# Reading a Nanobody Interface on a VapC45 PIN-like Domain

## The site and its chemical problem

How does a small binder hold a surface that is strongly acidic in one place and greasy in another? That was the problem posed by this site on the VapC45 PIN-like domain-containing protein from Hyphomicrobiales. PIN domains are best known as nucleases. The binder was a nanobody, a single antibody domain that reaches its target mainly through three loops, CDR1, CDR2 and CDR3. Its residues are numbered sequentially along the chain shown.

Everything below, structures and binding outcomes alike, was computed rather than measured, and could be mistaken.

Target sequence: MKIAFDENVPIAMVKVFQTFANERQLKRKIGAFEITSAMQYTPKPGDDDYVKKNDVPWIKRFAAAGGRVIISGDAEMRYVPHERLALIQAGMLVFFFDGKWSQWDFFRKCSLLIHHWPGIANRIKRGKAPAFWHVPLSWHEKAKLRKVSTDDPKKLKLERKAKSQHPARSSSLATKKGEPTAAREPTFFDLIAAPAKKR

Starting nanobody sequence: EVQLVESGGGVVQPGGSLRLSCVASRIDLSRYAMAWYRQTPGNQRDWLATISKRGTANYADSVKGRFTVSRDNAKNTVYLQMNSLRPEDTALYYCRDLYEDYWGQGTLVTVSS

A model of the two together, with the target as the first chain:
Amino acid sequence: MKIAFDENVPIAMVKVFQTFANERQLKRKIGAFEITSAMQYTPKPGDDDYVKKNDVPWIKRFAAAGGRVIISGDAEMRYVPHERLALIQAGMLVFFFDGKWSQWDFFRKCSLLIHHWPGIANRIKRGKAPAFWHVPLSWHEKAKLRKVSTDDPKKLKLERKAKSQHPARSSSLATKKGEPTAAREPTFFDLIAAPAKKR
Amino acid sequence: EVQLVESGGGVVQPGGSLRLSCVASRIDLSRYAMAWYRQTPGNQRDWLATISKRGTANYADSVKGRFTVSRDNAKNTVYLQMNSLRPEDTALYYCRDLYEDYWGQGTLVTVSS
């Protein structure tokens, strides 16, 4: 089973977890895993499928190589419509970290992923794809992976606000919190406008 | 060799502004999340801000509303705009690549009257 760590997971964690996944007792309990980086599948300028600032090409290449599992250092792919659809169409199991994970040091990031590894492995073995799973930023024994909808997160958030009748600040792709820099929007649709035609 | 080089530090009066730059070589910053940290003598490095590859910014509460992180991918550069500076902002400021975990050498900011 091939697992890709996206570019929001430190490259050194790929190397550490390749060794970890080769441990005999882990292989016996949950099967063999090949751990790789999404960067190995990312097109370079000049490739036919190169699209600037777009994750769809590496997701497609990863799927074509037999990849089925992604561990993501943040949840932005869920908010970018074409990237979310590419994950769904490729039948991906995606595990993504919550919130403030990216700011942690290397050891804290590794510690959390090791703690949740049995739960992740269980979802890979027993779960159905496509599916999105949230990894909680907690080592508490009761903090478990939570399945999240593959639907548009903005639509789901608006439906929850309507039911609660409670005003709430939107996510990073929506209304900013009054801070000038929180308003940066991805230009993903502009980047998609000129894809390579071959495949 | 990947290098991150911070610049733009200096001496400024309280209430003043500075813009720090982090220029990368041999790594394409447009593909990675980048972060700013600061350090005072005898203390650990404090996280200040993160900017995703898509431009989404997050801030520590201590600097929210005063500091702005941005990127210029054409120049392979990340910026930290610091406004309303206070004496407690005096520190050595670092940028960090969150994928390969490279750090710059730091640029000193001194806020004093």

On the target, E7, D55, D74, E76 and E83 supplied negative charge. I11, M39 and V80 offered hydrophobic surface, while S102, Q103 and the basic K109 lined another edge. In the starting model, CDR2 of the binder faced much of the acidic group, CDR1 sat near M39, and CDR3 ran past I11. Framework residues Y37 and W47 both met Q103, Y37 by a hydrogen bond to its backbone and W47 by packing.

Each design below changed the working design, meaning the best one so far.

## CDR1 and the edges of CDR2 and CDR3

The first design carried R31->N + T50->M. In CDR1, R31 had packed against target residues M39 and T42; in CDR2, T50 only grazed S102. Affinity for the target after R31->N + T50->M: predicted to be reduced. The working design stayed as it was. The model could not place either new side chain reliably. Asparagine is shorter than arginine, so it probably offered less surface to M39, though the pair cannot be separated.

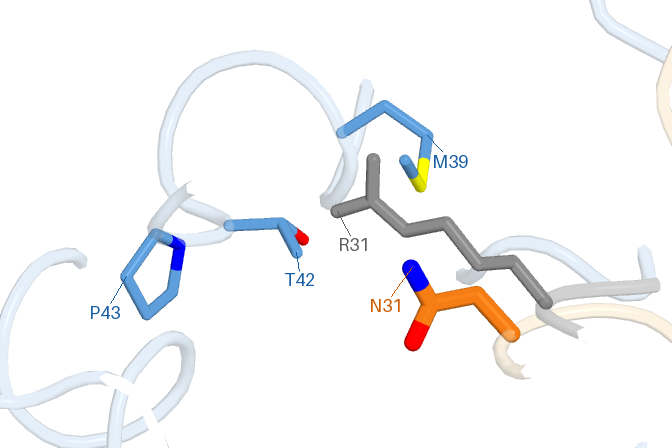
Close-up of R31->N near target residues M39, T42 and P43, with the old side chain in gray, the new one in orange and the target's residues in blue. Dashes in these pictures mark polar contacts in a single prediction; the discussion ignores those that don't recur across predictions.

The next design combined Y32->L in CDR1 with L98->D in CDR3. Y32 had packed on M39, and L98 had made slight contact with P10 and S102. Introducing Y32->L + L98->D was predicted to leave binding to the target about the same, so the pair was not carried forward. The binder shifted in the model: L32 packed on E7, while D98 lightly touched P10, S102 and K109. R54 gained a salt bridge with D74 and Y99 packed on P10, but S52 lost its hydrogen bond to E76. These gains and losses may roughly have cancelled.

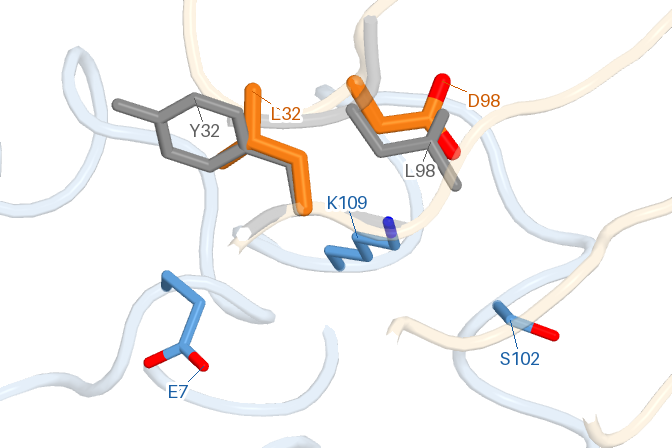
Close-up of Y32->L and L98->D, with the old binder laid onto the new pose, near target residues E7, S102 and K109.

Three mutations followed: T50->Y + K53->G + Y99->W. T50 still only grazed S102. K53, in CDR2, packed on E7 and formed salt bridges with E7 and D55. Y99, in CDR3, packed on E7, I11 and M39, hydrogen-bonded to S37, and shared a backbone-to-backbone hydrogen bond with I11. The interface with the target after these changes was, by prediction, far less stable, and the working design was kept. No new contacts could be read with confidence. One likely contributor is glycine at 53, which has no positive charge to offer E7 and D55.

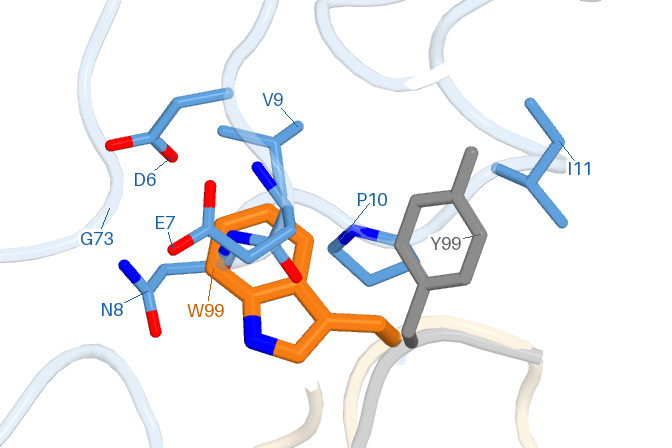
Close-up of Y99->W, laid onto the earlier design's pose, near target residues D6, E7, N8, V9, P10, I11 and G73.

T50->V + Y59->F + R96->F came next. T50 made its slight contact with S102, Y59 in CDR2 had no steady target contact, and R96 in CDR3 lay close to K109, a residue of like charge. Curator note: with these three in place, the binder was predicted to bind the target much worse, and none was kept. The new side chains had no dependable placement. Removing a positive charge from beside K109 might have been expected to help, so the contacts do not explain this result.

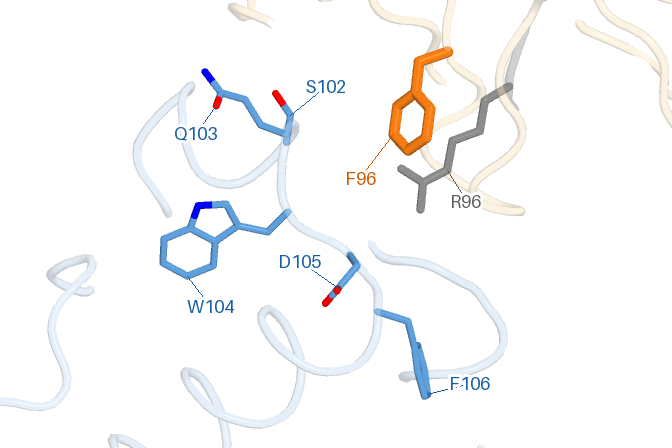
Close-up of R96->F near target residues S102, Q103, W104, D105 and F106.

## CDR2 against the acidic patch

The following design paired T56->S in CDR2 with E100->D in CDR3. T56 had hydrogen-bonded to E76, and E100 had packed on I11. With T56->S + E100->D introduced, the predicted affinity of the binder for the target fell, and the working design stood. The model gave no trustworthy view of either replacement. Aspartate is shorter than glutamate and may have reached I11 less well, but the share of each mutation is unknown.

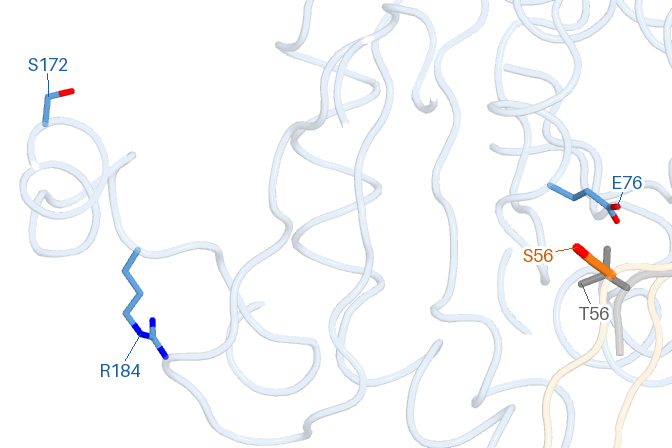
Close-up of T56->S near target residues E76, S172 and R184.

Next came Y59->M + L98->E. Y59 had no steady partner on the target, and L98 only brushed P10 and S102. Affinity for the target after Y59->M + L98->E: reduced, by prediction. Neither mutation was carried forward. With so little contact beforehand and no reliable placement afterward, the contacts offer no explanation.

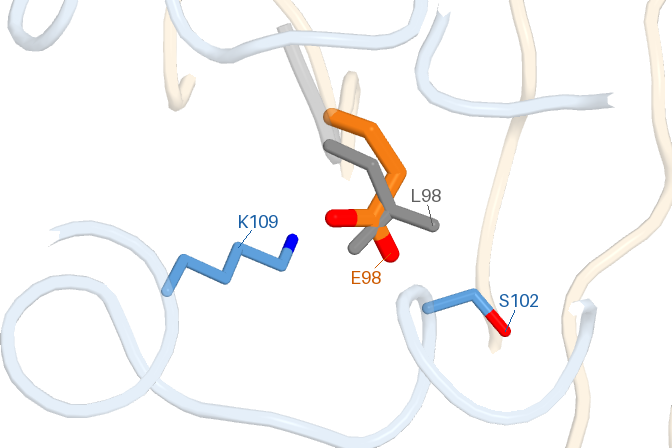
Close-up of L98->E near target residues S102 and K109.

K53->L was then tried with A57->I, both in CDR2. K53 held its salt bridges with E7 and D55, while A57 had no steady target contact. Introducing K53->L + A57->I was predicted to lower binding to the target by a large margin, and the working design was unchanged. The new contacts could not be resolved. Leucine is uncharged, so losing lysine's attraction to the acidic residues is a plausible cause, although A57->I may have contributed.

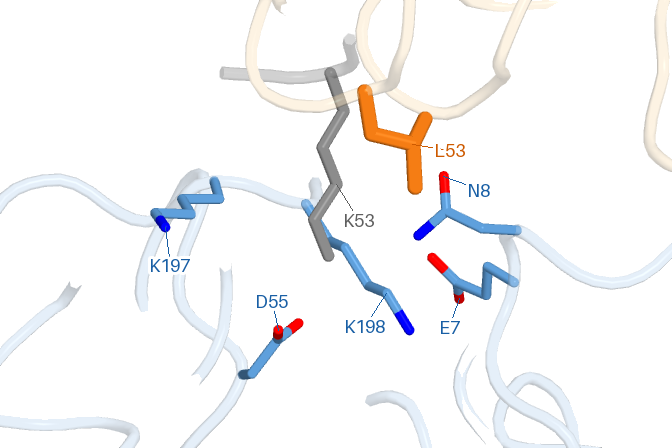
Close-up of K53->L near target residues E7, N8, D55, K197 and K198.

Another triple joined Y32->S + A33->V in CDR1 to R54->G in CDR2. Y32 packed on M39 and A33 grazed N8. R54 formed salt bridges with D55, E76 and E83 and packed on E76 and V80. The interface with the target after this triple was predicted to be far less stable, and the working design stayed in place. The modelled positions were too uncertain to interpret. Glycine removes both the charge and the bulk of R54, a likely contributor here.

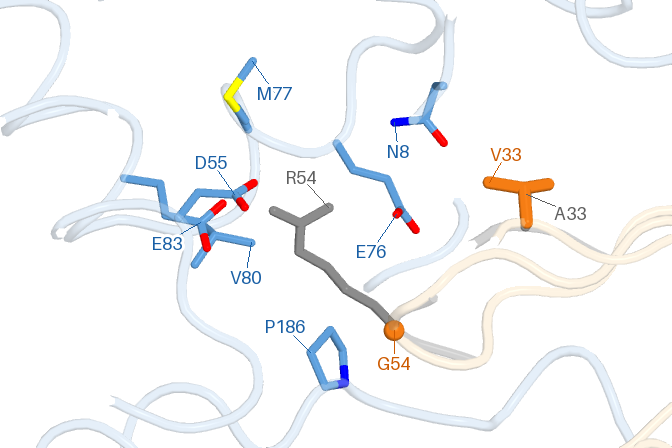
Close-up of A33->V and R54->G, laid onto the earlier design's pose, near target residues N8, D55, E76, M77, V80, E83 and P186.

## CDR1 and CDR3 over M39 and I11

Attention now moves to Y32->F + E100->Y. Y32 packed on M39, and E100 packed on I11. Curator note: with this pair in place, the binder was predicted to bind the target better, and it became the working design. The pose shifted, with F32 packing on E7 and M39 and Y100 packing on I11. An aromatic ring probably suits hydrophobic I11 better than a charged glutamate does, but the gain belongs to the pair.

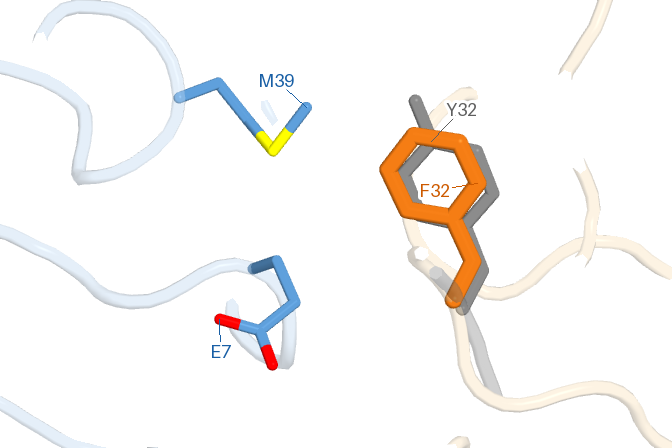
Close-up of Y32->F near target residues E7 and M39.

The new working design was then given R31->Y + R54->E. R31 now packed on M39 alone. R54 bridged to D55, D74, E76 and E83 and packed on V80. With R31->Y + R54->E introduced, the predicted affinity fell sharply, and the pair was dropped. The model offered no firm replacement contacts. Putting a negative charge at 54 among acidic target residues would be expected to cause repulsion.

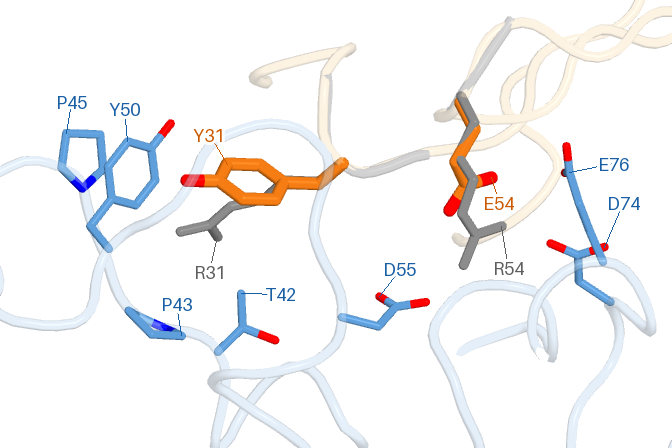
Close-up of R31->Y and R54->E, laid onto the earlier design's pose, near target residues T42, P43, P45, Y50, D55, D74 and E76.

R31->Y was next tested alone, replacing the arginine that packed on M39. Affinity for the target after R31->Y: improved, by prediction. The mutation was carried forward. After a shift in pose, Y31 packed on M39 and T42, and its side chain hydrogen-bonded to the backbone of P43. Tyrosine's ring and hydroxyl group probably made better use of this mixed surface.

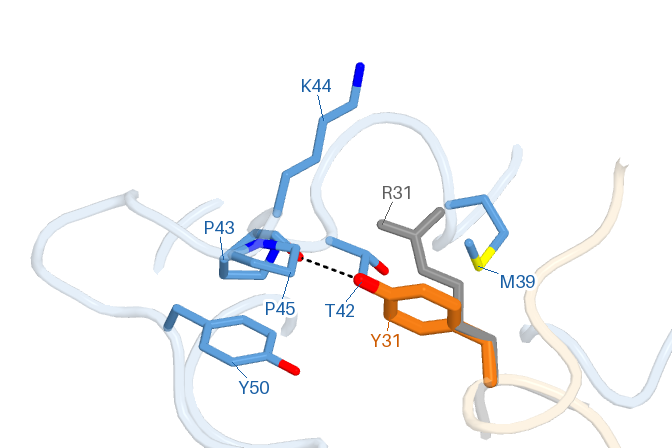
Close-up of R31->Y near target residues M39, T42, P43, K44, P45 and Y50.

A33->Y was also tried alone. The alanine had done little more than graze N8. Introducing A33->Y was predicted to lower binding to the target, so the working design kept A33. Yet Y33 packed on N8, D74 and S102 and hydrogen-bonded to D74. K53 gained a salt bridge with D74, and L98 packed on S102. The added contacts do not explain the loss.

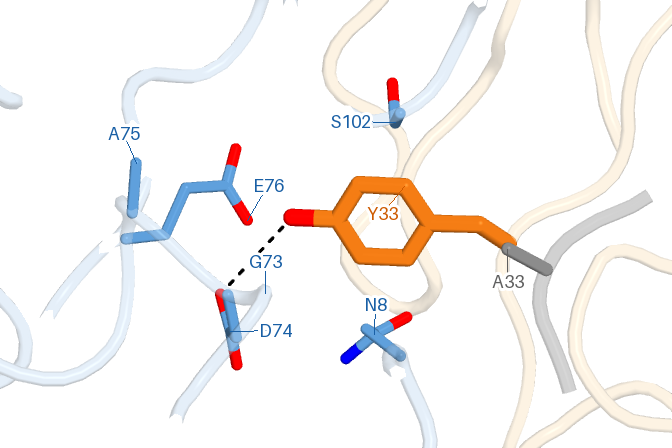
Close-up of A33->Y near target residues N8, G73, D74, A75, E76 and S102.

The next triple was Y31->W + L98->A + Y100->L. Y31 packed on M39 and T42 and hydrogen-bonded to the backbone of P43; L98 lightly touched N8, V9, P10 and S102; Y100 packed on I11. The interface with the target after these changes was, by prediction, much less stable, and the working design held its place. The pose moved, leaving W31 against the target's Y50, A98 just touching P10, and L100 scarcely meeting I11. Lost contact at M39 and I11 may account for much of the drop.

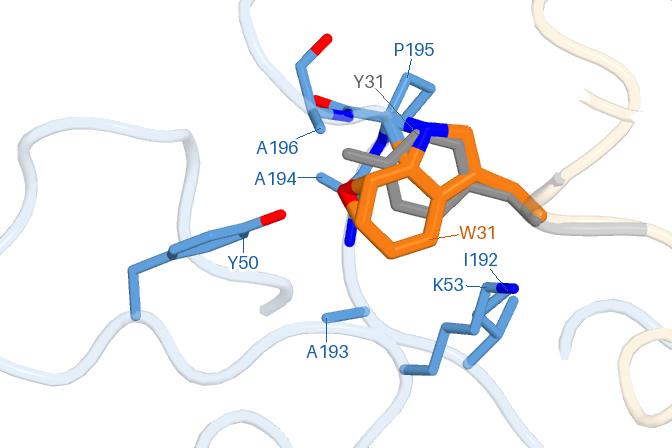
Close-up of Y31->W, with the old binder laid onto the new pose, near target residues Y50, K53, I192, A193, A194, P195 and A196.

## From the acidic patch to the S102 edge

R54->Y tested a single change in CDR2. R54 formed salt bridges with D55, D74, E76 and E83 and packed on V80. Curator note: with R54->Y in place, the binder was predicted to bind the target worse, and the arginine was retained. Y54 packed on the target's K53 and E83 and hydrogen-bonded to D55 and E83. Those hydrogen bonds probably did not make up for the lost positive charge.

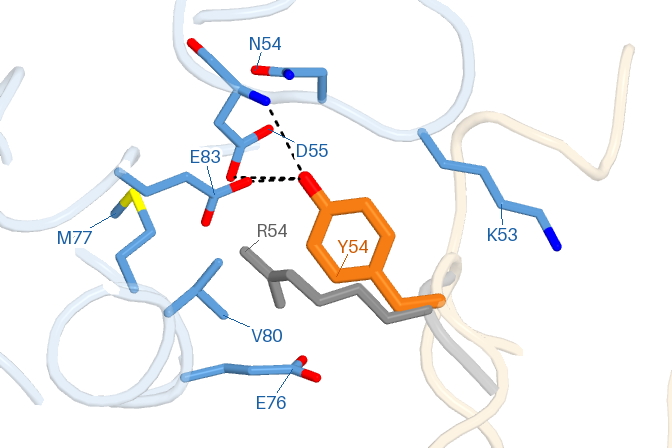
Close-up of R54->Y near target residues K53, N54, D55, E76, M77, V80 and E83.

A33->Y returned, this time with L98->N + D101->M in CDR3. A33 grazed N8, L98 lightly touched N8, V9, P10 and S102, and D101 made slight contact with F106. With the three introduced, the predicted affinity of the binder for the target rose, and they joined the working design. The pose shifted. Y33 packed on N8 and D74 and hydrogen-bonded to D74. The side chain of N98 hydrogen-bonded to N8 and to the backbone of S102, and M101 packed on P10 and D105. K53 gained a salt bridge with D74, while Y31 lost its hydrogen bond to P43. Asparagine's polarity probably suited N8 and S102 better than leucine's did, but the separate contributions are unknown.

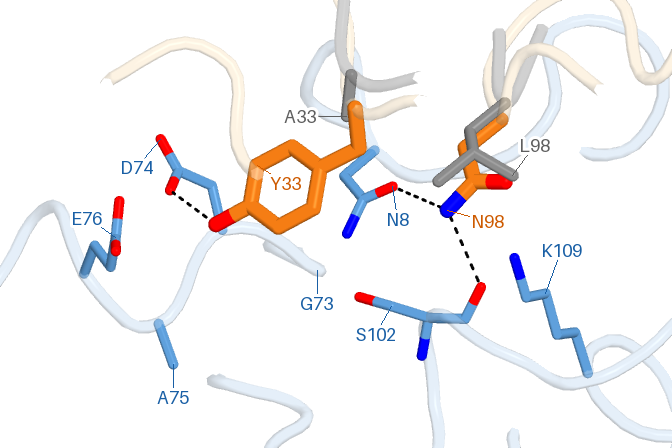
Close-up of A33->Y and L98->N near target residues N8, G73, D74, A75, E76, S102 and K109.

Next, T50->I was combined with Y99->A. T50 grazed S102. Y99 packed on E7, I11 and M39, hydrogen-bonded to S37, and kept its backbone pairing with I11. Affinity for the target after T50->I + Y99->A: reduced, by prediction. The working design remained. I50 packed on S102, and A99 kept the backbone hydrogen bond and some packing at I11, but its contacts with E7, M39 and S37 were gone. The pose shifted and Y31 left M39. Alanine's small side chain probably left too little contact.

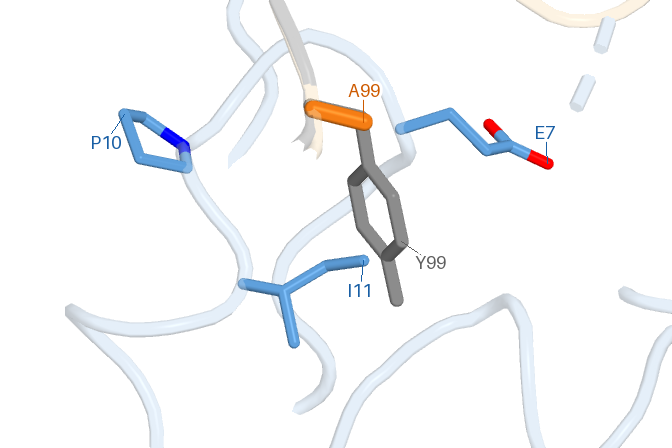
Close-up of Y99->A, with the old binder laid onto the new pose, near target residues E7, P10 and I11.

The design Y33->N + R96->F + Y100->F touched both CDR1 and CDR3. Y33 packed on N8 and D74 and hydrogen-bonded to D74. R96 used its side chain to hydrogen-bond to the backbone of S102 and W104, despite lying near K109. Y100 packed on I11. Introducing this triple was predicted to lower binding to the target greatly, and it was not kept. N33 hydrogen-bonded to N8, F96 found no steady contact, and F100 still packed on I11. Y31 regained its hydrogen bond to the backbone of P43, but Y37 lost its bond to Q103, K53 its salt bridge with D74, and N98 its bond to N8. Phenylalanine cannot replace arginine's polar contacts, a likely part of the loss.

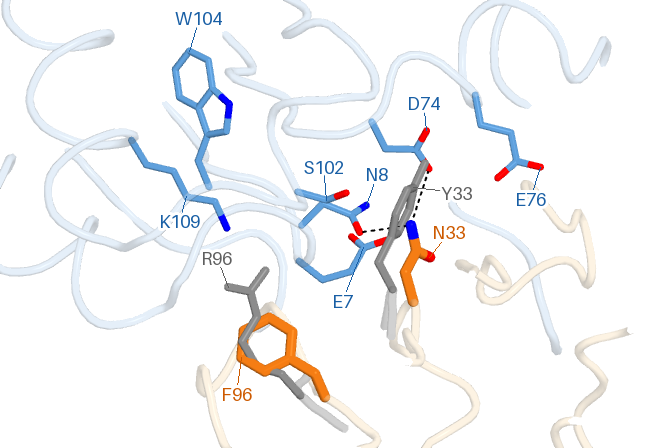
Close-up of Y33->N and R96->F near target residues E7, N8, D74, E76, S102, W104 and K109.

Y33->L + Y99->L + Y100->R altered three tyrosines. Y33 met N8 and D74, Y99 joined E7, I11, M39 and S37, and Y100 packed on I11. The interface with the target after this triple was predicted to be far less stable, and the working design was retained. No reliable new contacts emerged. Leucine cannot form the side-chain hydrogen bonds that tyrosine made to D74 and S37, which may be part of the reason.

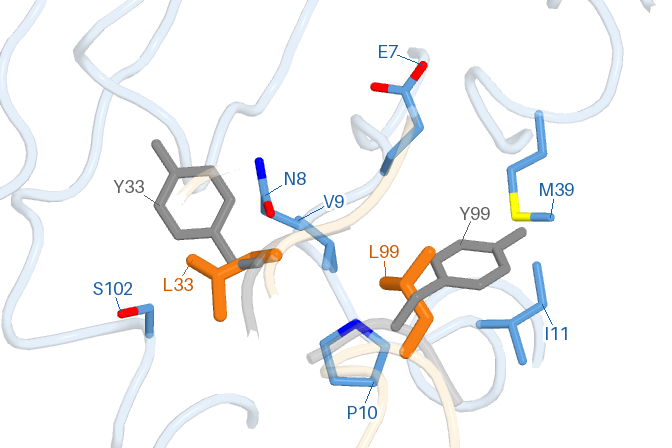
Close-up of Y33->L and Y99->L near target residues E7, N8, V9, P10, I11, M39 and S102.

The best design overall was therefore the one that added A33->Y + L98->N + D101->M to the earlier R31->Y and Y32->F + E100->Y. Its predicted binding was far better than that of the starting nanobody.

Best nanobody sequence: EVQLVESGGGVVQPGGSLRLSCVASRIDLSYFYMAWYRQTPGNQRDWLATISKRGTANYADSVKGRFTVSRDNAKNTVYLQMNSLRPEDTALYYCRDNYYMYWGQGTLVTVSS

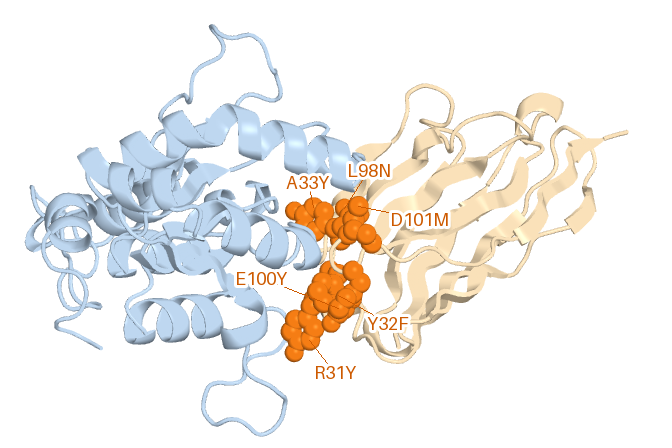
The whole final complex, with the target in pale blue, the binder in pale orange, and the side chains that differ from the start shown as orange spheres.

## What this target wants from a binder

The predictions favor positive charge from CDR2 against the acidic patch. R54 has the clearest support: tyrosine alone was predicted to weaken binding, and glycine and glutamate appeared only in designs that fared far worse. K53 also looks worth keeping for E7, D55 and D74, although its replacements were never tested alone. S52 and T56 add hydrogen bonds to E76.

Near M39, the predictions favor tyrosine at binder position 31, the one gain isolated to a single mutation. Phenylalanine at 32 belonged to a successful pair. Tyrosine at 33 depended on its setting: it was unfavorable alone but part of a favorable triple, so more contacts did not guarantee stronger predicted binding.

In CDR3, Y99 combines packing with hydrogen bonding, and every design that replaced it was predicted to do worse. Y100 appears to suit I11, while N98 and M101 have support only as part of their shared triple. R96 is best kept for the backbone of S102 and W104, even with K109 nearby.

What should be avoided is loss of positive charge at 53 or 54, and loss of the large aromatic side chain at 99. Replacing T50 with a bulkier residue also found no support, though it was never tested alone. Where mutations arrived together, these lessons remain hypotheses to be tested one change at a time.